# Fitting an antibody to the HAPLN2 Link domain

The target is the Link domain of human hyaluronan and proteoglycan link protein 2 (HAPLN2). Its site combines a helical face with arginine-rich loops and strands, and the binder is an antibody Fv.

Target sequence: VVFPYQPSRGRYQFNYYEAKQACEEQDGRLATYSQLYQAWTEGLDWCNAGWLLEGSVRYPVLTARAPCGGRGRPGIRSYGPRDRMRDRYDAFCFT

Starting design: VH: QITLKESGPTLVKPTQTLTLTCTVSGFSLSKSVIHWIRQPPGKALEWLGVIIFNDEVFYNAAFMSRLTITKDNSKNQVVLTMNNMDPVDTATYYCARQSNGSNAFGYWGQGTLVTVSS VL: DIQMTQSPSSLSASVGDRVTITCKASQDVDYMLAWYQQKPGKAPKLLIYDASNRETGVPDRFSGSGYGTDFTFTISSLQPEDIATYFCQQDSSDTITFGQGTKLEIK

Predicted structure:
Amino acid sequence: VVFPYQPSRGRYQFNYYEAKQACEEQDGRLATYSQLYQAWTEGLDWCNAGWLLEGSVRYPVLTARAPCGGRGRPGIRSYGPRDRMRDRYDAFCFT
Amino acid sequence: QITLKESGPTLVKPTQTLTLTCTVSGFSLSKSVIHWIRQPPGKALEWLGVIIFNDEVFYNAAFMSRLTITKDNSKNQVVLTMNNMDPVDTATYYCARQSNGSNAFGYWGQGTLVTVSS
Amino acid sequence: DIQMTQSPSSLSASVGDRVTITCKASQDVDYMLAWYQQKPGKAPKLLIYDASNRETGVPDRFSGSGYGTDFTFTISSLQPEDIATYFCQQDSSDTITFGQGTKLEIK
């Protein structure tokens, strides 16, 4: 099961290594892109970007809305390459 | 094995309606994203539209007034209907499935050439 | 719509050569770019997704790079079976668009 995870402080608080650790603390691990894709086809819709195991940062959209890629077709959005140490996002965890 | 196969008429007359069927196997349409793409002879590919796993459909604006995409999960079929065909619509028509590991098309049908002429 | 312009339109090279094809987008497509190989009479085959990631089963000689509007596809050592037309594709906007293609021939 894939789930989005963020700390109680709010969104976008993890670098890649912190996100990896956070998922492990939830008895899981960072989700792969393929696992995120599967969850998206099963209904996962989340407007905040999160780290994946491969080091990419993405978010799944089923219902397009202004803060989530605006008007357009559903898809898994990409933020492109990000710095694993310096850039901060949520996490997608897999159990 | 994952397969997609386009079927339907290979010759239509101008103004007629084209109906093409994409028959799939090896995966569930209810969890898949299926695109229709065409290629006029010697020209670039043109994206026509997509039907996603929840039956929502999105069309290329250039064609949306003439296109309908539907699916029947129980028959493993996705159907493209294109009204008012014109000789410029002569092309090879493909259905393709979006890959699970990317936002690109990892699985394509063999394509079917549709010729529009009098 | 985002226009994808490839260079060159055609190209002839020898076995073992390094081949480079470029793709330029009329608007920023971030990393939402793929490269396909198409042999005559066949459907396209996905080689590269998200600008630089090789699809499973694709030989190491194929690579991609780029971001935003300027993208490069490279074959590090051309093989006889690489004769094909190569296309880029963006999926950054509501409408998916493809490059015009680059026809690659062996000398």
């Amino acid at each position: 099961v894939v789930f989005p995870y963020q700390p109680s402080r709010g969104r976008y608080q993890f670098n890649y290594y912190e996100a990896k650790q956070a998922c492990e603390e939830q008895d899981g691990r960072l989700a792969t892109y393929s696992q995120l894709y599967q969850a998206w086809t099963e209904g996962l819709d989340w407007c905040n970007a999160g780290w994946l195991l491969e080091g990419s940062v993405r978010y799944p959209v089923l219902t397009a809305r202004a803060p989530c890629g605006g008007r357009g077709r559903p898809g898994i959005r990409s933020y492109g390459p990000r710095d694993r140490m310096r850039d901060r996002y949520d996490a997608f965890c897999f159990t | 094995q994952i397969t997609l196969k386009e079927s339907g008429p290979t010759l239509v007359k101008p103004t007629q309606t084209l109906t093409l069927t994409c028959t799939v196997s090896g995966f569930s349409l209810s969890k898949s994203v299926i695109h229709w793409i065409r290629q006029p002879p010697g020209k670039a590919l043109e994206w026509l539209g997509v039907i996603i796993f929840n039956d929502e459909v999105f069309y290329n604006a250039a064609f949306m007034s003439r296109l309908t995409i539907t699916k029947d999960n129980s028959k493993n079929q996705v159907v493209l209907t294109m009204n008012n065909m014109d000789p410029v619509d002569t092309a090879t028509y493909y259905c393709a499935r979006q890959s699970n590991g990317s936002n690109a098309f990892g699985y394509w049908g063999q394509g079917t050439l549709v010729t529009v002429s009098s | 719509d985002i226009q994808m312009t490839q260079s060159p339109s055609s190209l002839s090279a020898s076995v073992g050569d390094r081949v480079t094809i470029t793709c330029k987008a009329s608007q920023d497509v971030d990393y939402m770019l793929a490269w396909y190989q198409q042999k005559p009479g066949k459907a396209p085959k996905l080689l590269i997704y998200d600008a630089s990631n090789r699809e499973t089963g694709v030989p190491d000689r194929f690579s991609g790079s780029g971001y935003g509007t300027d993208f490069t596809f490279t074959i590090s050592s051309l093989q006889p079976e690489d004769i094909a037309t190569y296309f880029c594709q963006q999926d950054s906007s509501d409408t998916i668009t493809f490059g015009q293609g680059t026809k690659l021939e062996i000398k």

Numbering is sequential along each chain. Binder residues are marked heavy or light, and all others belong to the target. Every structure and effect on binding here comes from computation, not experiment. Each design is compared with the best so far, called the working design, and only improvements carry forward.

## Around R73 and the light-chain loops

Does heavy V50->K strengthen or weaken binding? Predicted binding drops sharply. The CDR-H2 valine only grazes R73, and with lysine no reliable complex emerges. A long, positive side chain beside that arginine probably brings repulsion and crowding.

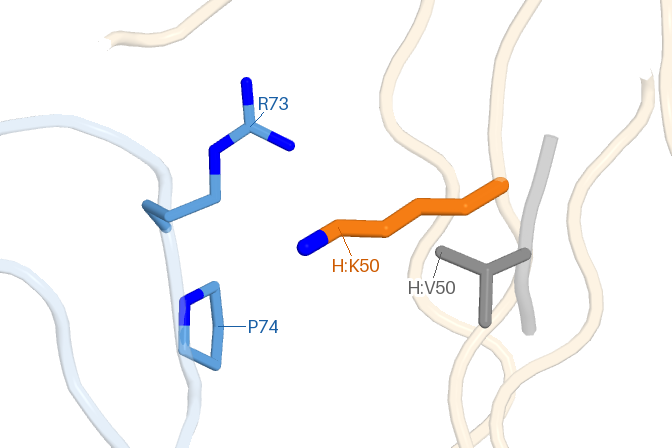
Heavy V50->K near R73 and P74, with the old side chain gray, the new one orange and target residues blue. Here and below, any dashes link polar atoms that lie close in one sampled model; the text goes by what most predictions agree on, which may be fewer bonds.

How does light Y31->V compare with the working design? Its predicted affinity matches closely. This CDR-L1 position trades packing on G80 and P81 for R82, while light D30 gains a salt bridge to R82, perhaps offsetting the lost ring.

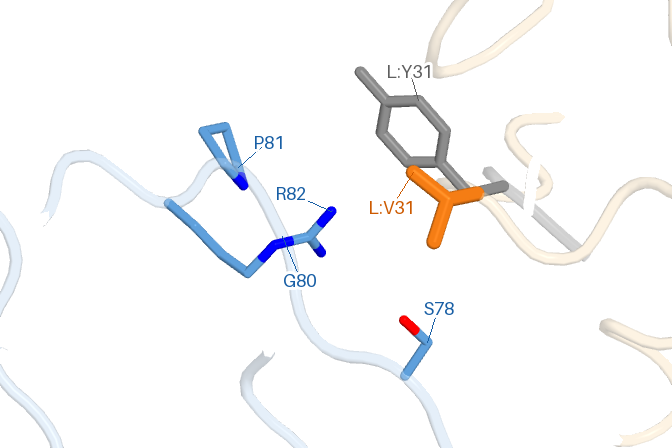
Light Y31->V beside S78, G80, P81 and R82.

Would heavy E56->L with light M32->E loosen the hold? No, the modelled hold is about unchanged. Heavy position 56 stays marginal near L62. Where methionine brushes I76 and S78, glutamate packs against S78 and hydrogen-bonds to its backbone, yet the pair brings no net benefit.

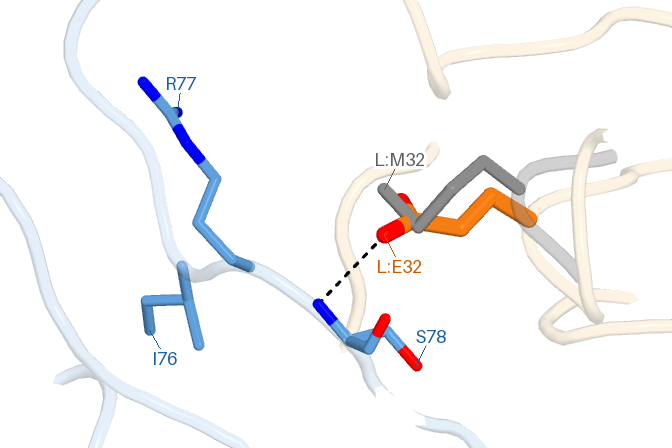
Light M32->E beside I76, R77 and S78.

Is light I96->E a gain or a loss? Neither, as computed. Packing against R73 becomes a salt bridge, but light D50 loses its bridge to R58, so the changes may cancel.

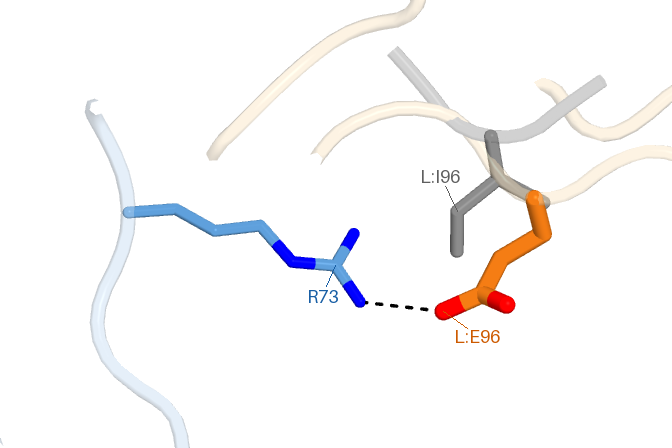
Light I96->E beside R73.

Could light Y31->W cost some grip? No, the predicted grip stays much as before. The larger ring extends from G80 and P81 onto Y79 and R82, while heavy N103 loses its hydrogen bond to Y33. Broader coverage alone seems insufficient.

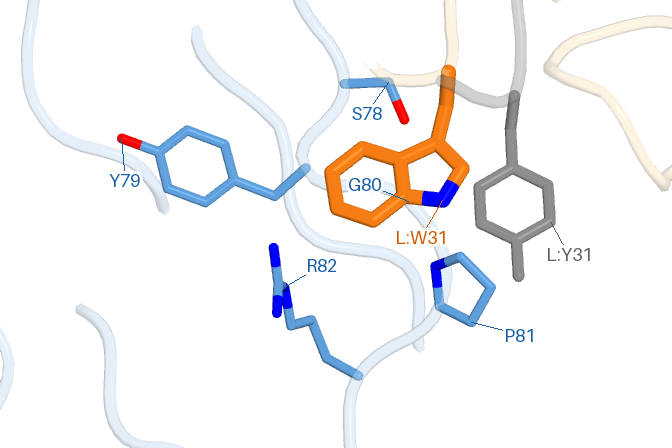
Light Y31->W along the target stretch from S78 to R82.

Does light E55->A with light D94->N help or hinder binding? Neither; predicted binding is about the same. Light position 55 has no lasting contact either way. The asparagine still rests against G72 and hydrogen-bonds with R73, suggesting that the aspartate's charge is dispensable.

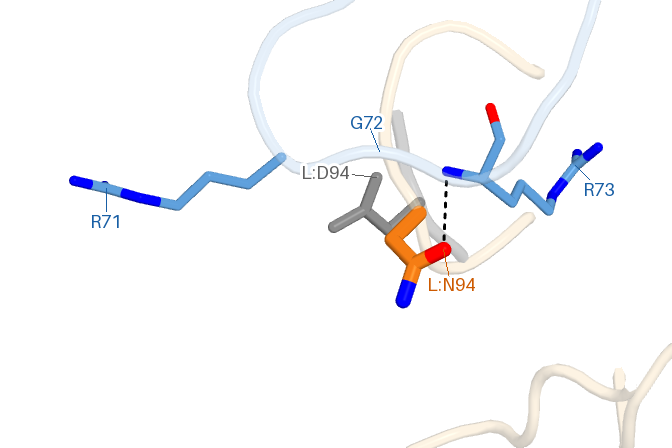
Light D94->N beside R71, G72 and R73.

## The heavy-chain loops and neighboring light-chain contacts

How does heavy Q98->D with light Y31->V measure up? It closely matches the working design's predicted affinity. Aspartate, like glutamine, only skims Y37, and valine keeps G80 but loses P81. In CDR-H3, new backbone hydrogen bonds from heavy G101 may balance contacts lost by heavy N100 and heavy N103.

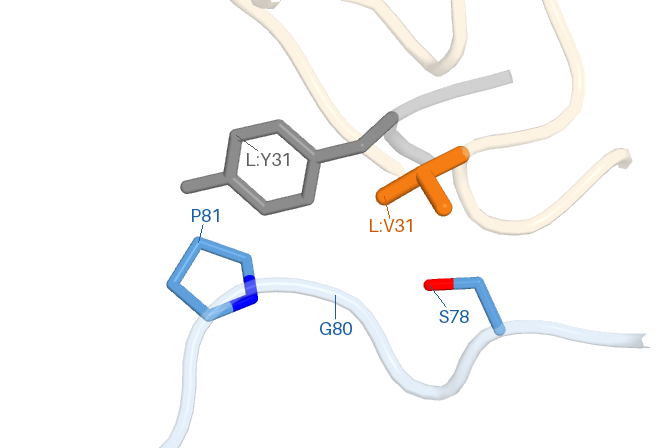
Light Y31->V beside S78, G80 and P81.

Would you expect heavy F58->Y to loosen the hold? No, the computed hold hardly moves. The ring still lies against R73 and P74 and now reaches G72, so the added hydroxyl appears tolerated.

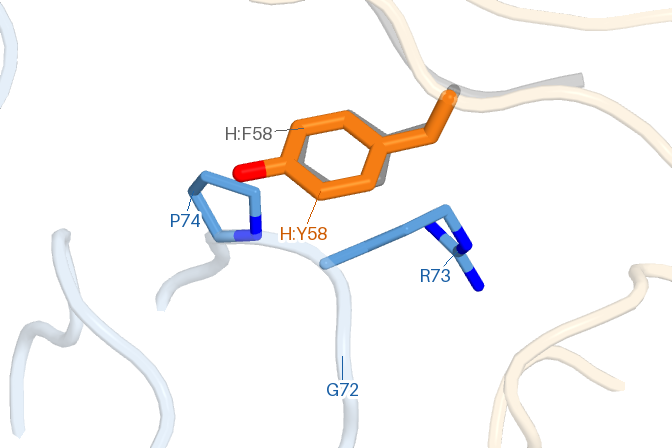
Heavy F58->Y beside G72, R73 and P74.

Would light D91->W be a gain or a loss? A large predicted loss. The CDR-L3 aspartate forms a salt bridge with R73, whereas the tryptophan design cannot be placed on the target with confidence. Lost charge pairing and added bulk are both plausible causes.

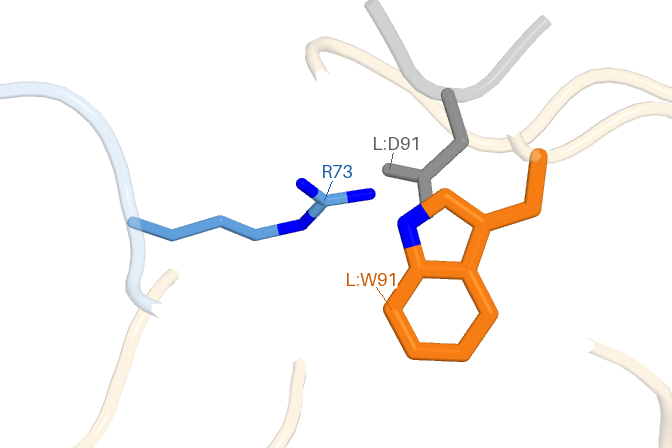
Light D91->W beside R73.

Could heavy E56->M weaken the grip? No, the modelled grip stays about level. Glutamate only brushes L62 and P74, and methionine makes no persistent contact, so this edge position probably contributes little.

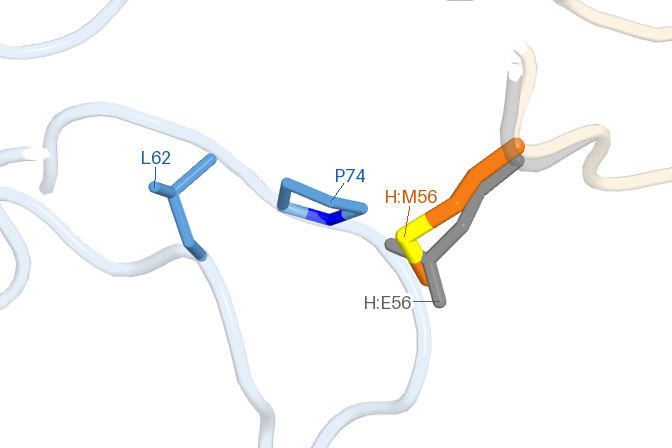
Heavy E56->M near L62 and P74.

Does the design with heavy Q98->T bind more tightly or less? Predicted binding improves, and the substitution enters the working design. Glutamine grazes Y37, while threonine has no stable target contact. Elsewhere, the backbones of heavy K31 and heavy G101 gain hydrogen bonds to Y37 and R58 respectively, and light D50 gains one to S78. Heavy N100 leaves Y37 and heavy N103 loses its bond to Y33. The benefit looks indirect, perhaps through a reshaped CDR-H3.

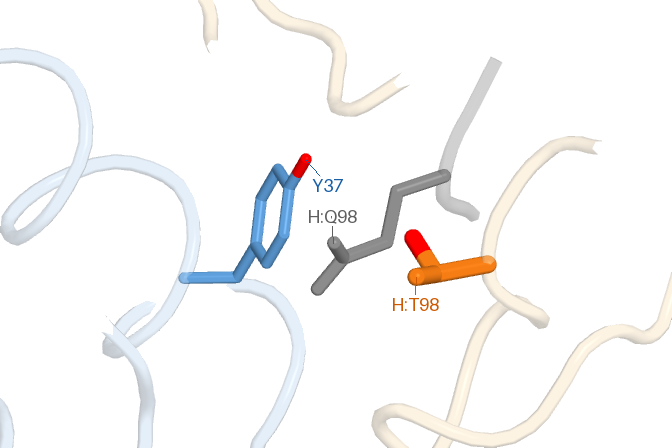
Heavy Q98->T near Y37.

How does heavy I52->R compare with the working design? It falls far short in predicted affinity. Isoleucine sits against P74, and arginine leaves no dependable bound arrangement. A long, charged side chain probably fits this nonpolar patch poorly.

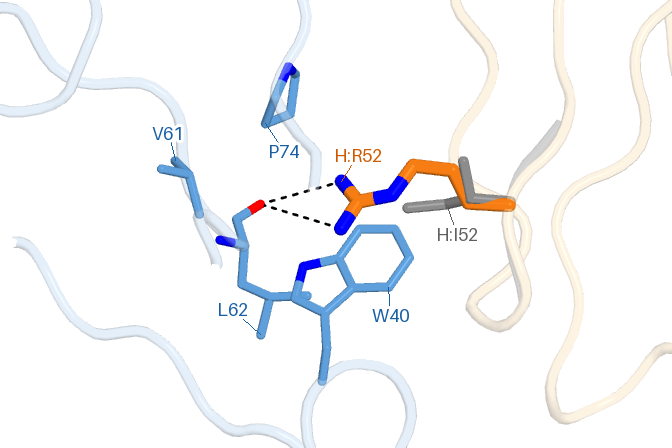
Heavy I52->R among W40, V61, L62 and P74.

Would heavy F58->V with heavy G101->I loosen the hold? Yes, the predicted hold loosens. Valine keeps R73 but lacks the ring's packing on P74. Isoleucine gives up glycine's backbone hydrogen bond to R58 and merely skims Y33 and E54. Either substitution, or both, could be responsible.

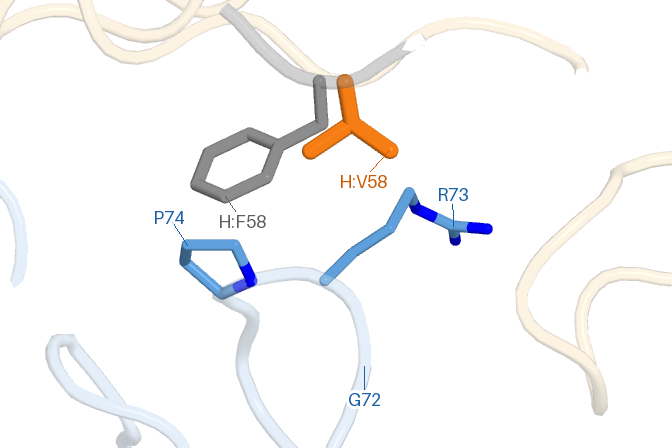
Heavy F58->V beside G72, R73 and P74.

## CDR-L1 and CDR-L3 along R71 to R82

Is light Y31->I a gain or a loss? A predicted gain, and it carries forward. In the working design, tyrosine covers Y79, G80 and P81; isoleucine gives up P81 and adds S78 and R82. Light D30 and light Y67 engage G80, and light N53 hydrogen-bonds to R82, although heavy K31 loses its salt bridge to E42. The branched side chain may let its neighbors settle closer.

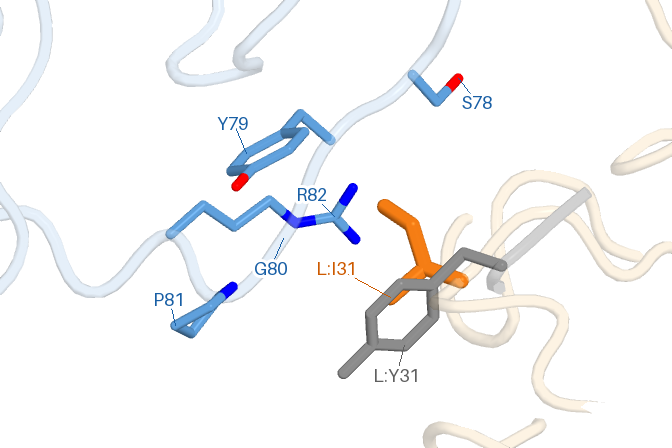
Light Y31->I along the target stretch from S78 to R82.

Could light I31->V cost some grip? No, the computed grip is much the same, and isoleucine stays. The shorter valine only grazes S78, Y79 and R82, and light N53 loses its bond to R82. Valine also ties with tyrosine in the starting background, so these contacts do not establish a simple size rule.

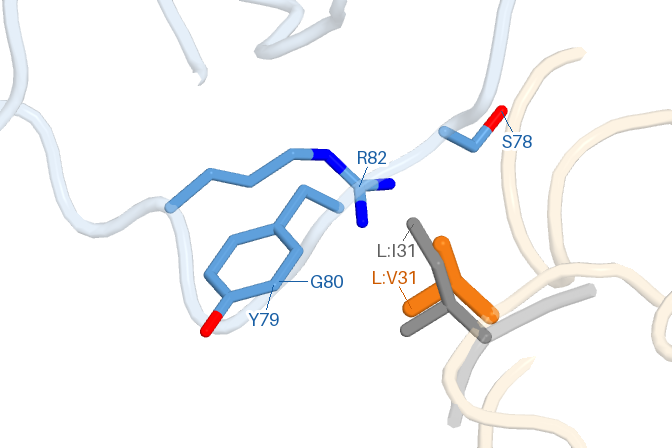
Light I31->V beside S78, Y79, G80 and R82.

Does light M32->E with light S92->A strengthen or weaken binding? Binding is predicted to strengthen, and both join the working design. Glutamate keeps methionine's packing on S78, adding a hydrogen bond to that backbone and a salt bridge to R71. Alanine loses serine's backbone hydrogen bond to R77 and lightly touches G69 and R71. The salt bridge is a plausible cause, since the earlier design containing this glutamate shows neither bridge nor gain, but neither substitution is tested alone.

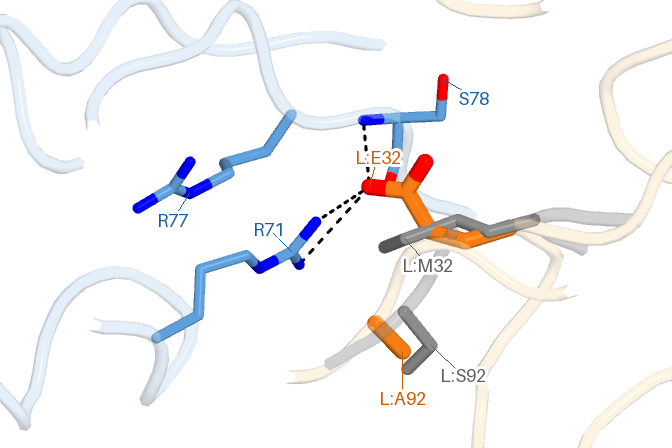
Light M32->E and light S92->A beside R71, R77 and S78.

How does light D91->E with light I96->Q compare? Its predicted affinity falls far short of the working design's. The longer acid loses the R73 salt bridge, and its backbone bonds to R77 instead of R71. Glutamine only skims R73 where isoleucine packs against it, and light E32 loses its bridge to R71. Geometry seems to matter alongside charge, though the two substitutions cannot be separated.

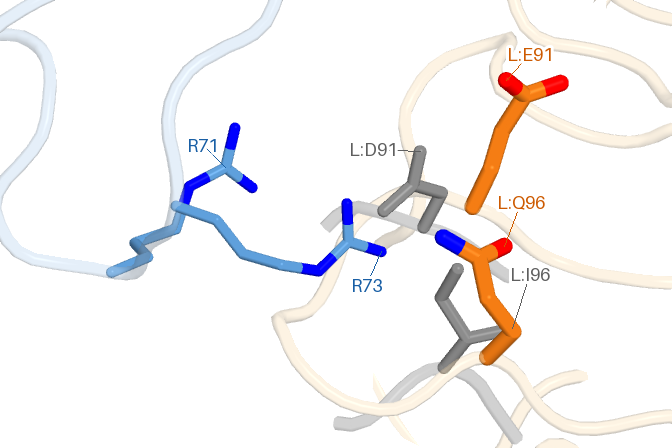
Light D91->E and light I96->Q beside R71 and R73.

## The whole interface

The best design carries heavy Q98->T, light Y31->I, light M32->E and light S92->A. It is predicted to bind far better than the start, with a confidently modelled interface.

Final design: VH: QITLKESGPTLVKPTQTLTLTCTVSGFSLSKSVIHWIRQPPGKALEWLGVIIFNDEVFYNAAFMSRLTITKDNSKNQVVLTMNNMDPVDTATYYCARTSNGSNAFGYWGQGTLVTVSS VL: DIQMTQSPSSLSASVGDRVTITCKASQDVDIELAWYQQKPGKAPKLLIYDASNRETGVPDRFSGSGYGTDFTFTISSLQPEDIATYFCQQDASDTITFGQGTKLEIK

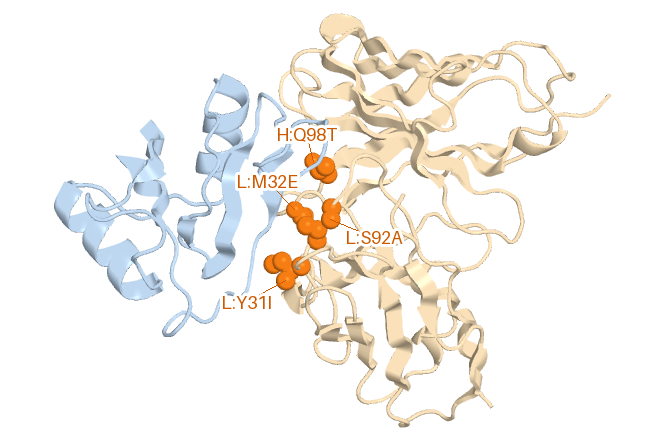
The final complex, with the target pale blue, the binder pale orange and side chains that differ from the start as orange spheres.

The predictions favor well-placed acids facing the target's arginines: light D91 at R73, light D50 at R58 and R82, and light E32 at R71, the last supported only in combination with light A92. They also favor nonpolar packing, with heavy W47, heavy F58 and light I96 around R73, and heavy I52 and heavy F58 on P74. Heavy V33 and heavy F53 cover W40, though neither is varied.

Isoleucine is favored over tyrosine at light position 31, against S78, Y79 and R82. Threonine is favored at heavy position 98, apparently for its effect on neighboring contacts.

The predictions argue against positive side chains at heavy positions 50 and 52, bulk in place of light D91, and paired changes that disturb light D91 and light I96 or heavy F58 and heavy G101. An extra contact is no guarantee of tighter predicted binding, so each is best weighed against what the rest of the interface gives up.